# Side-chain replacements in a nanobody against an Erythrobacter DUF3297 family protein

The target was a DUF3297 family protein from Erythrobacter.

Target sequence: MTEENTPKPSGNDVPPAHLSVNPRNPAFDAEVLQRGVGIRFKDRVRTDIEEYSITEGWVRVQAGKTVDRKGQPLTIKLTGPVEAWYEDLGDNPPVAKRD

Starting nanobody, numbered sequentially: EVQLVESGGGLVQPGGSLRLSCAASGRSFSRDTMGWFRQAPGKGRELVASINPSGSDTYYPDSVEGRFTISRDNAKRMVYLQMNSLRAEDTAVYYCAARSYEGGSARYNYWGQGTQVTVSS

This is the structural model for those sequences.
Amino acid sequence: MTEENTPKPSGNDVPPAHLSVNPRNPAFDAEVLQRGVGIRFKDRVRTDIEEYSITEGWVRVQAGKTVDRKGQPLTIKLTGPVEAWYEDLGDNPPVAKRD
Amino acid sequence: EVQLVESGGGLVQPGGSLRLSCAASGRSFSRDTMGWFRQAPGKGRELVASINPSGSDTYYPDSVEGRFTISRDNAKRMVYLQMNSLRAEDTAVYYCAARSYEGGSARYNYWGQGTQVTVSS
């Protein structure tokens, strides 16, 4: 089967398990980011997340205004449980989380 | 709230140039990451340029690298997209968008209504 026929999760309208706002990151997805993704990390909703992995259980947050040698923002990786949902679905959206 | 208004679209021949402008309102502009996206009929939106708050970090996908240049003027609350060497495949509605920490953490929170760019011989 071609990539066009690769199965994707179905049955729930939830964000992908890995997402980044950094367009240099392979997990960047413009259509997902257009919808908006709410993120809960360690049971608190966060608004400072630049990347997350639900499967691996971490987030990256921007570390102030500091950039690395390549001009990209430095981030801090924090480990813990991650949940995510689409912000365009109103109250009680389906939540992506680790089993 | 933030409002974004694009201008500068139009009809241009292949090889031509256009400069798009985006006027922004809102208290957080100087702390927002700004982007230009485009959407051709029947396709999803794609990022064509982004710029961090200070203007020190810009990104372009390969399809426009070397032809498009994003810039910002924080004092005037303006974002620009200089588009050179335009091709027919650049035909699309172009949107200015802002990623603000005041909104959801993994989204572009604010979008303009778009400006049409048509590249046709």
């Amino acid at each position: 089967m071609t990539e066009e026929n690769t199965p994707k999760p179905s049955g729930n309208d939830v964000p992908p398990a890995h997402l980044s706002v950094n367009p240099r990151n392979p997990a960047f997805d413009a259509e997902v980011l257009q919808r908006g993704v709410g993120i809960r990390f360690k049971d608190r909703v966060r608004t400072d997340i630049e990347e997350y992995s639900i499967t691996e259980g971490w987030v990256r947050v921007q570390a102030g205004k500091t950039v690395d040698r390549k001009g990209q923002p430095l981030t801090i990786k924090l480990t813990g449980p991650v949940e995510a949902w689409y912000e365009d679905l109103g109250d009680n959206p389906p939540v992506a989380k680790r089993d | 709230e933030v409002q974004l208004v694009e201008s500068g679209g139009g009809l241009v021949q292949p090889g031509g140039s256009l400069r798009l402008s985006c006027a922004a309102s809102g208290r957080s502009f100087s702390r927002d990451t700004m982007g230009w996206f485009r959407q051709a009929p029947g396709k999803g939106r794609e990022l064509v340029a982004s710029i961090n708050p200070s203007g020190s970090d810009t990104y372009y996908p390969d399809s426009v690298e070397g032809r498009f240049t994003i810039s910002r003027d924080n004092a005037k609350r303006m974002v620009y997209l200089q588009m050179n060497s335009l091709r027919a495949e650049d035909t699309a509605v172009y949107y200015c968008a802002a990623r603000s920490y005041e909104g959801g953490s993994a989204r572009y929170n604010y979008w303009g209504q778009g400006t049409q760019v048509t590249v046709s011989s």

All structures were computed rather than measured, and every statement about binding is a prediction drawn from scoring a modeled interface.

## Trial 1: serine 50 to alanine, aspartate 57 to glycine, alanine 106 to proline

These replacements decreased predicted affinity relative to the starting design. Binder Asp57 in CDR2 had formed a salt bridge with target Arg24, while Ser50 and CDR3 Ala106 had only grazed the target. The variant could not be placed reliably, so its contacts were unknown, although glycine cannot supply that bridge. The starting design remained the running best.

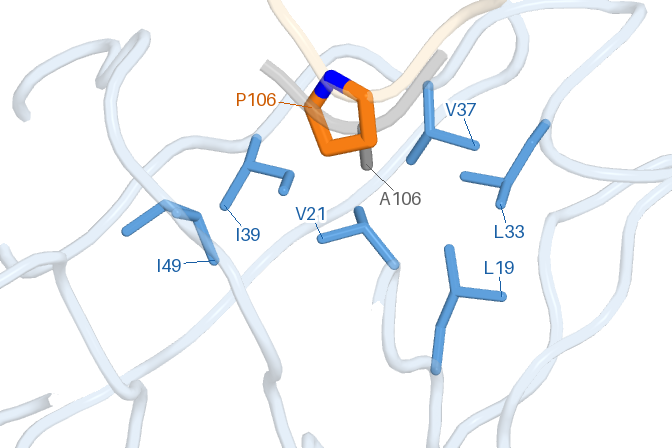
Alanine 106 to proline, with the old side chain in gray, the new one in orange, and target residues including Leu19, Val21 and Val37 in blue. These views use one predicted model apiece and draw its polar contacts as dashes; the discussion ignores those that don't recur across predictions.

## Trial 2: aspartate 57 to tryptophan, threonine 58 to tryptophan, tyrosine 59 to lysine

This CDR2 variant was inferior by the score. The original residues had all engaged target Arg24: Asp57 by charge, Thr58 by a backbone hydrogen bond and Tyr59 by packing. No dependable complex emerged. Removing an acid and adding a lysine beside an arginine may have been unfavorable, as may the bulky tryptophans.

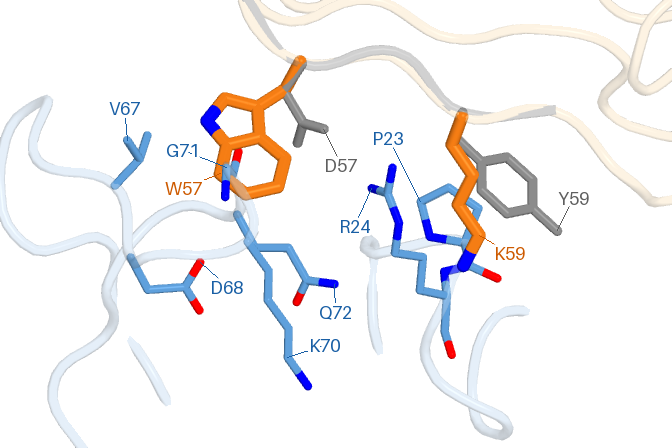
Aspartate 57 to tryptophan and tyrosine 59 to lysine, overlaid on the earlier pose near target Pro23, Arg24 and Gly71.

## Trial 3: tyrosine 101 to glutamine, serine 105 to proline

Predicted affinity increased greatly with this CDR3 pair, and both replacements were carried forward. Binder Tyr101 had hydrogen-bonded to target Glu50 and Gln62, whereas Gln101 made no lasting contact. Binder Ser105 had bonded to the backbone of target Arg46 and touched Thr47 and Ile49; Pro105 instead rested against target Glu87.

Next to it, binder Gly104 gained a backbone-to-backbone hydrogen bond with target Thr47. Proline may have stiffened the loop in a shape suited to that pairing, but neither replacement was tested alone.

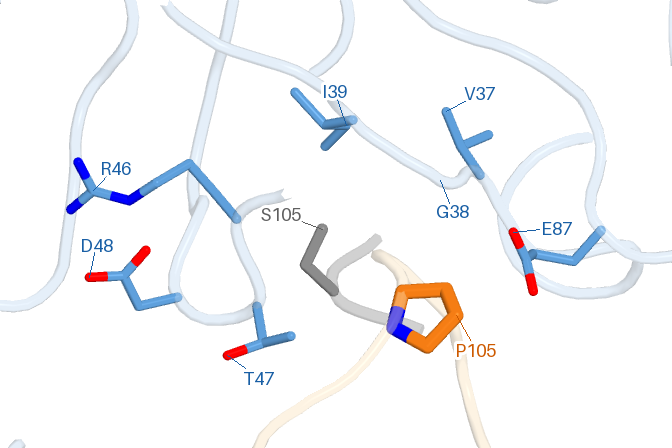
Serine 105 to proline, with target Arg46, Thr47 and Glu87.

## Trial 4: serine 56 to leucine, glycine 104 to lysine

The pair was expected to hurt binding and was not retained. CDR2 Leu56 lost the serine's faint contact with target Lys70. Binder Lys104 only brushed target Thr47, without the glycine's backbone bond, suggesting that a side chain disturbed this part of the loop.

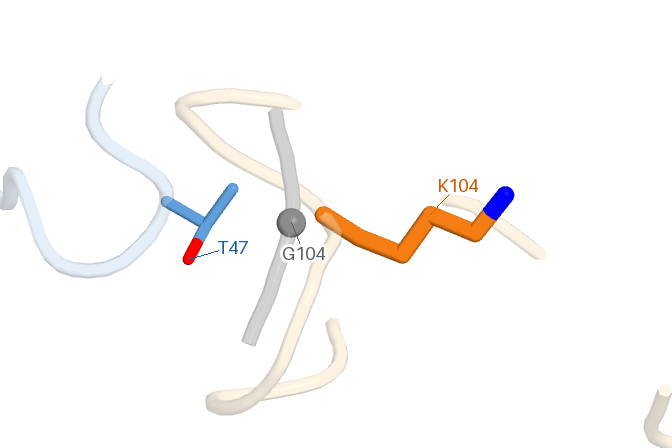
Glycine 104 to lysine beside target Thr47.

## Trial 5: serine 54 to aspartate, aspartate 57 to asparagine, alanine 106 to methionine

The variant was far superior by the score and became the running best. Binder Met106 kept the backbone hydrogen bond that alanine by then made with target Val37, and added packing against target Leu19, Ser20, Val21, Ile39, Ile49 and Tyr52. Its long, flexible side chain plausibly filled a largely hydrophobic pocket that alanine had left open.

In CDR2, Asn57 exchanged the salt bridge with target Arg24 for packing on target Gly71 and a hydrogen bond to its backbone. Binder position 54 had no persistent contact before or after. Methionine offered the clearest explanation, although its effect was not isolated.

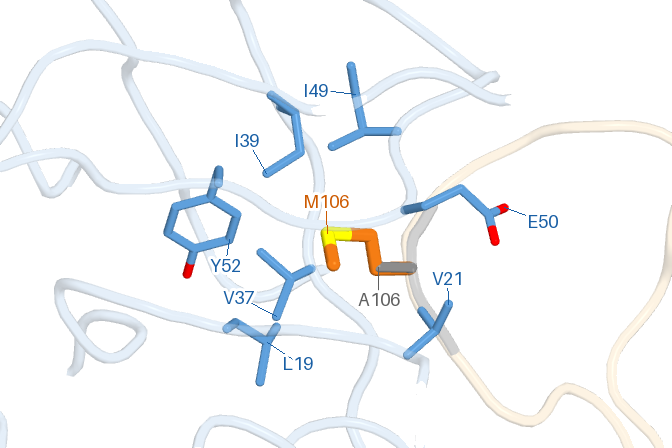
Alanine 106 to methionine among target Leu19, Val21, Ile39, Ile49 and Tyr52.

## Trial 6: tyrosine 59 to glutamate, glycine 103 to leucine

A large decrease in predicted affinity followed. Binder Glu59 still touched target Arg24 and bonded to Gln72, but lost the tyrosine's packing on Pro23. CDR3 Leu103 lay against target Thr47 and Asp48, where glycine had made little contact. Elsewhere, binder Phe37 and Tyr108 took over from Leu47 against target Phe28, and binder Arg45 left target Gln34. The new contacts apparently did not compensate for the disturbed fit.

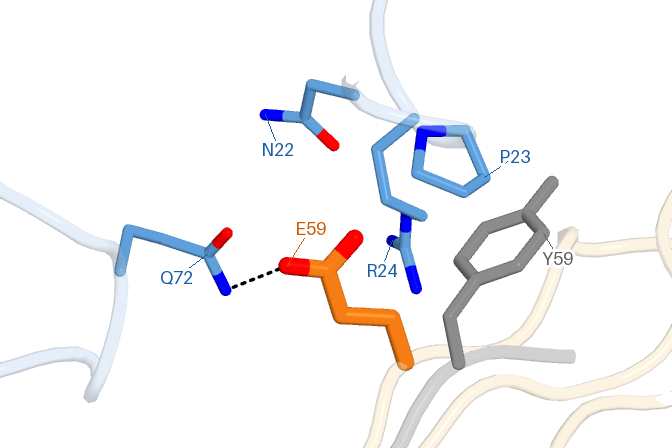
Tyrosine 59 to glutamate, with target Pro23, Arg24 and Gln72.

## Trial 7: glycine 104 to glutamate, proline 105 to leucine

These CDR3 replacements were expected to hurt considerably. Binder Glu104 sat close to the like-charged target Glu87, and the backbone bond with target Thr47 moved to binder Leu105. Despite added contacts with target Asp48 and Gln62, binder Arg99 lost its salt bridge with target Glu50. Repulsion and a shifted loop were both plausible costs.

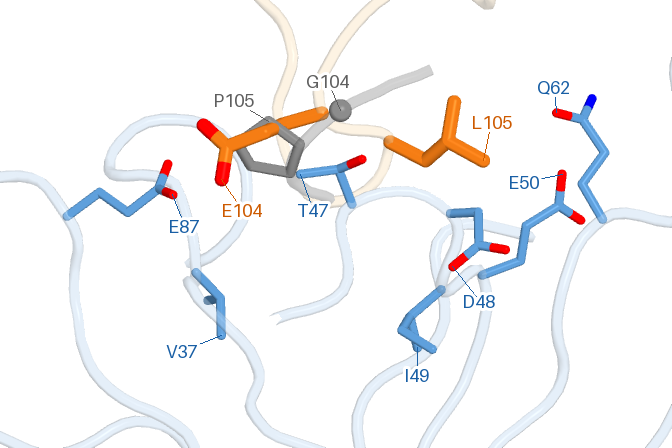
Glycine 104 to glutamate and proline 105 to leucine near target Thr47, Gln62 and Glu87, with the old binder overlaid on the new pose.

## Trial 8: asparagine 57 to leucine, methionine 106 to tyrosine, tyrosine 108 to histidine

By the score, this combination was far inferior to the running best. The replaced residues had bonded to the backbones of target Gly71, Val37 and Leu33, respectively. Tyrosine may have been too rigid and broad for the pocket around binder position 106, but without a trustworthy pose the cause remained open.

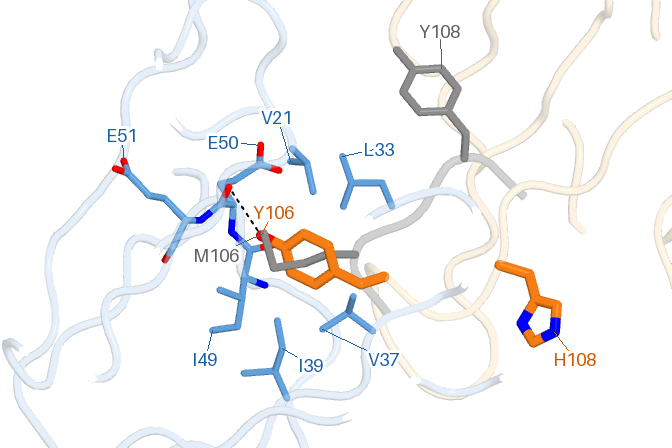
Methionine 106 to tyrosine and tyrosine 108 to histidine, with target Val21, Leu33, Val37 and Ile49.

## Trial 9: glycine 103 to arginine, proline 105 to serine, methionine 106 to phenylalanine

Predicted affinity decreased sharply. Binder Pro105 had rested on target Glu87 and Met106 had occupied the pocket, but the variant's placement was uncertain. Phenylalanine's ring might have fitted poorly despite being hydrophobic, and the other replacements could also have reshaped CDR3.

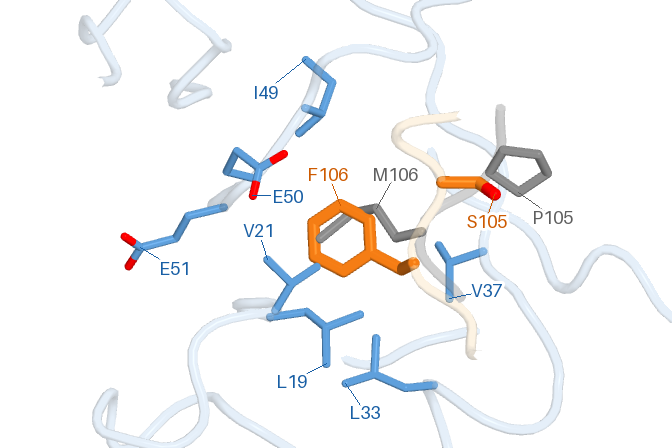
Methionine 106 to phenylalanine and proline 105 to serine near target Leu19, Val21, Val37 and Ile49.

## Trial 10: serine 50 to valine, glycine 104 to histidine, proline 105 to arginine

Together, these replacements were expected to hurt greatly. Binder Val50, like serine, only grazed target Pro23. Binder His104 hydrogen-bonded to target Val37 and Glu87, while binder Arg105 took over the backbone bond with target Thr47 and formed a salt bridge with Glu50. However, binder Arg99 lost its own bridge to that glutamate, and binder Arg107 left target Gly36. The new polar contacts seemed a poor trade for the earlier loop arrangement.

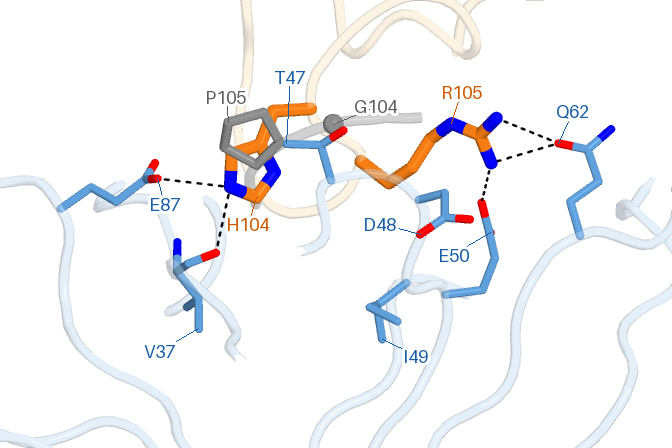
Glycine 104 to histidine and proline 105 to arginine near target Thr47, Glu50 and Glu87, with the old binder superposed on the new pose.

## Trial 11: tyrosine 59 to lysine, arginine 107 to lysine

The double lysine variant was far inferior by the score. Binder Tyr59 had covered target Pro23 and Arg24, and CDR3 Arg107 had lain against target Gly36. No reliable arrangement was found, leaving repulsion between binder Lys59 and target Arg24 only a possibility.

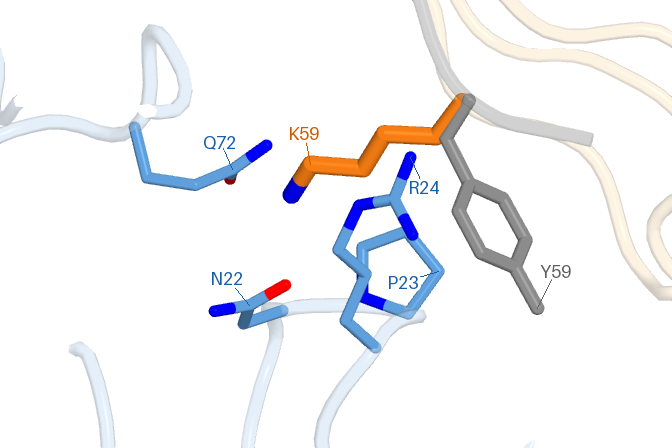
Tyrosine 59 to lysine, overlaid on the earlier pose beside target Pro23 and Arg24.

## Trial 12: glycine 103 to leucine, methionine 106 to isoleucine

This pair substantially decreased predicted affinity. Binder Ile106 kept the backbone bond and much of the pocket packing, but no longer reached target Ser20 or Val21. Binder Leu103 again touched target Thr47 and Asp48. Either the shorter, branched isoleucine or the loss of glycine's flexibility could have been responsible.

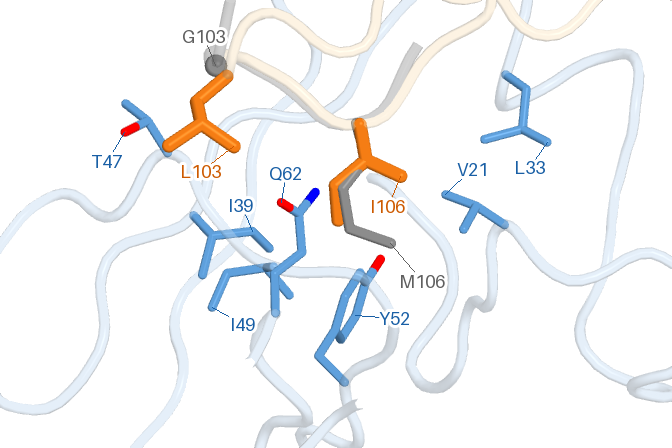
Methionine 106 to isoleucine and glycine 103 to leucine, with target Val21, Ile39, Thr47 and Tyr52.

## Trial 13: tyrosine 59 to phenylalanine, glycine 104 to alanine

These replacements were expected to hurt severely. Binder Phe59 preserved the packing on target Pro23 and Arg24, but binder Ala104 lost the backbone bond with target Thr47. Even a methyl group may therefore have been too much at position 104, although the missing tyrosine hydroxyl could also have mattered.

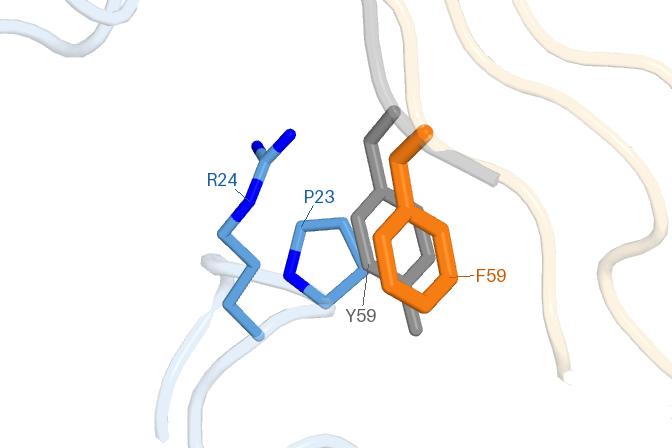
Tyrosine 59 to phenylalanine beside target Pro23 and Arg24.

## Trial 14: asparagine 57 to aspartate, methionine 106 to leucine

Predicted affinity was essentially unchanged, and the trial 5 design remained the running best. Binder Asp57 traded its contacts with target Gly71 for a salt bridge with Arg24 and a hydrogen bond to Gln72. Binder Leu106 retained the backbone bond and stayed in the pocket, gaining target Leu33 and Glu50 while losing Ser20 and Ile49. Leucine appeared tolerable, though opposing effects might have canceled.

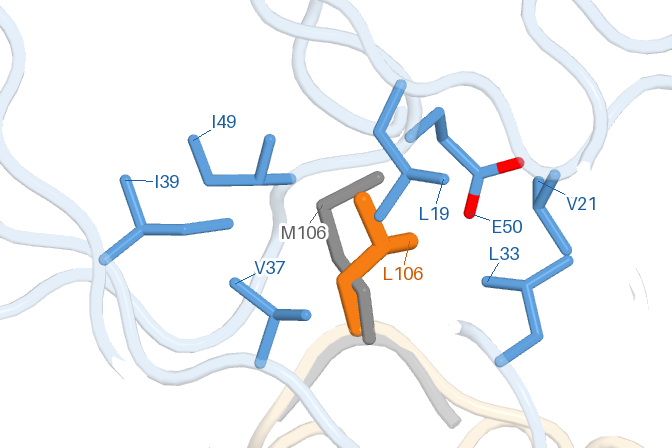
Methionine 106 to leucine among target Leu19, Val21, Leu33 and Ile39.

## Trial 15: tyrosine 59 to phenylalanine, arginine 107 to asparagine

The score marked this variant as far inferior. Binder Phe59 touched target Arg24 but not Pro23, and the shorter binder Asn107 only skimmed target Leu33 and Gly36. Packing on target Gln34 and Gly71 also lapsed, suggesting a looser fit even though binder Phe37 reached target Phe28.

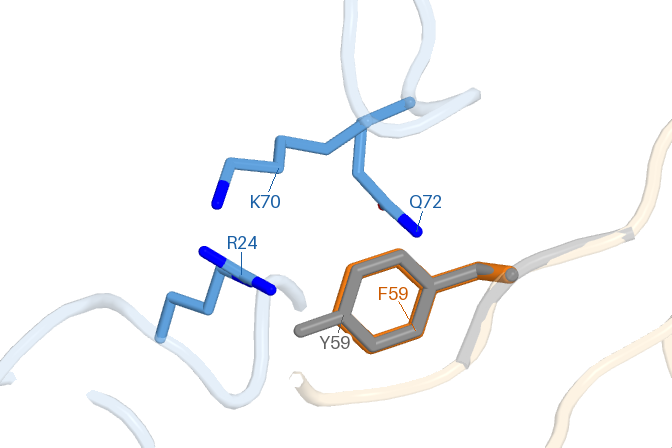
Tyrosine 59 to phenylalanine near target Arg24, Lys70 and Gln72, with the old binder overlaid on the new pose.

## Trial 16: tyrosine 59 to tryptophan, arginine 107 to tyrosine

Predicted affinity decreased steeply with these aromatic replacements. Broader rings may have fitted poorly where the original residues met target Pro23, Arg24 and Gly36, but the modeled complex was too uncertain to show this.

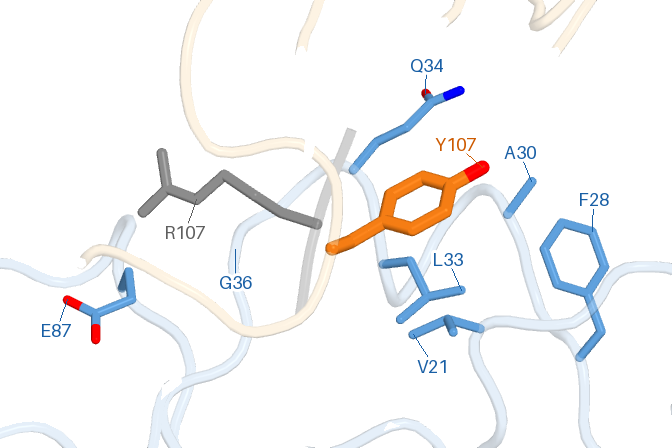
Arginine 107 to tyrosine, with target Leu33, Gly36 and Glu87.

## Trial 17: tyrosine 59 to methionine, arginine 107 to lysine

The combination was expected to hurt markedly. Binder Met59 still lay against target Pro23 and Arg24, and binder Lys107 against target Gly36. The contacts did not explain the loss.

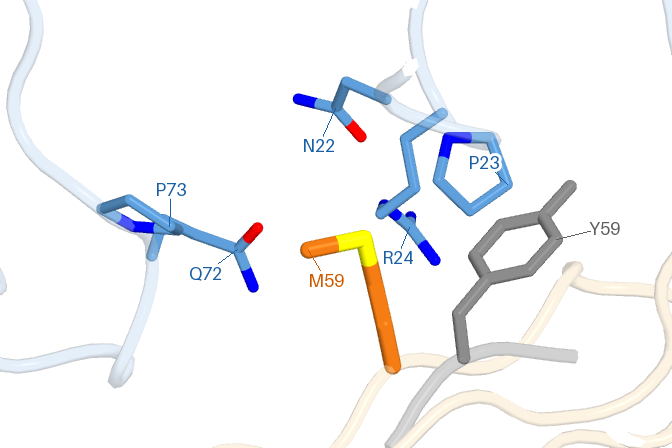
Tyrosine 59 to methionine beside target Pro23, Arg24 and Gln72.

## Trial 18: asparagine 57 to aspartate, asparagine 109 to aspartate

These replacements were expected to help, and both were kept. Binder Asp57 again left target Gly71 to form a salt bridge with Arg24 and a hydrogen bond to Gln72, this time with binder Met106 in place. CDR3 position 109 made no stable target contact in either form. The restored charge pair was a likely contributor, but an indirect effect of Asp109 could not be excluded.

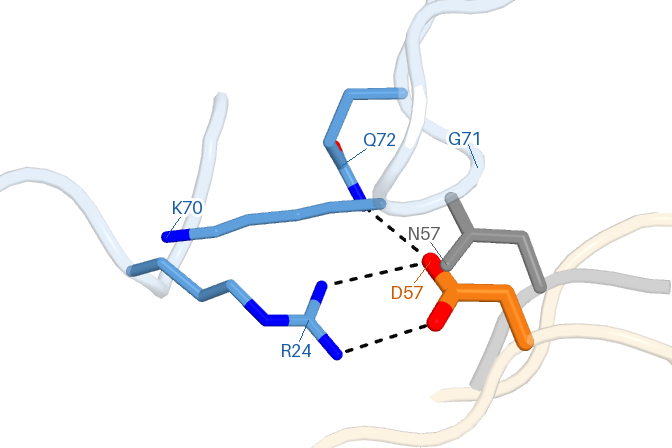
Asparagine 57 to aspartate, with target Arg24, Gly71 and Gln72.

## The final design and what the predictions favored

The trial 18 design was the best overall, far superior to the start by the score. It carried serine 54 to aspartate, tyrosine 101 to glutamine, serine 105 to proline, alanine 106 to methionine and asparagine 109 to aspartate. Position 57 had returned to its original aspartate.

Final sequence: EVQLVESGGGLVQPGGSLRLSCAASGRSFSRDTMGWFRQAPGKGRELVASINPDGSDTYYPDSVEGRFTISRDNAKRMVYLQMNSLRAEDTAVYYCAARSQEGGPMRYDYWGQGTQVTVSS

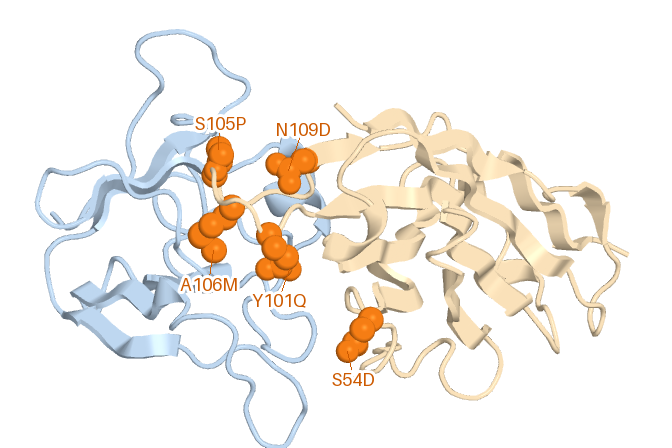
The final complex, with the target in pale blue, the binder in pale orange and side chains differing from the start as orange spheres.

The predictions favored a flexible aliphatic side chain at binder position 106, methionine or possibly leucine, in the pocket lined by target Leu19, Val21, Ile39, Ile49 and Tyr52. They also favored Gly103, Gly104 and Pro105 in a CDR3 whose backbone at positions 104, 106 and 108 paired with target Thr47, Val37 and Leu33. Alongside these, binder Arg99 formed a salt bridge with target Glu50, and binder Arg107 covered target Gly36.

In CDR2, the preferred arrangement placed an acid at position 57 against target Arg24 and a tyrosine at 59 across Pro23 and Arg24. Framework Phe37, Arg45, Leu47 and Trp111, never varied, covered the target surface around Phe28, Ala30 and Gln34.

Because replacements always came in groups, individual preferences remained inferences. Within that limit, the predictions favored avoiding aromatics, proline or isoleucine at binder position 106, added side chains at 103 or 104, and any replacement of Tyr59, Pro105 or Arg107, even one that preserved contacts or added new ones.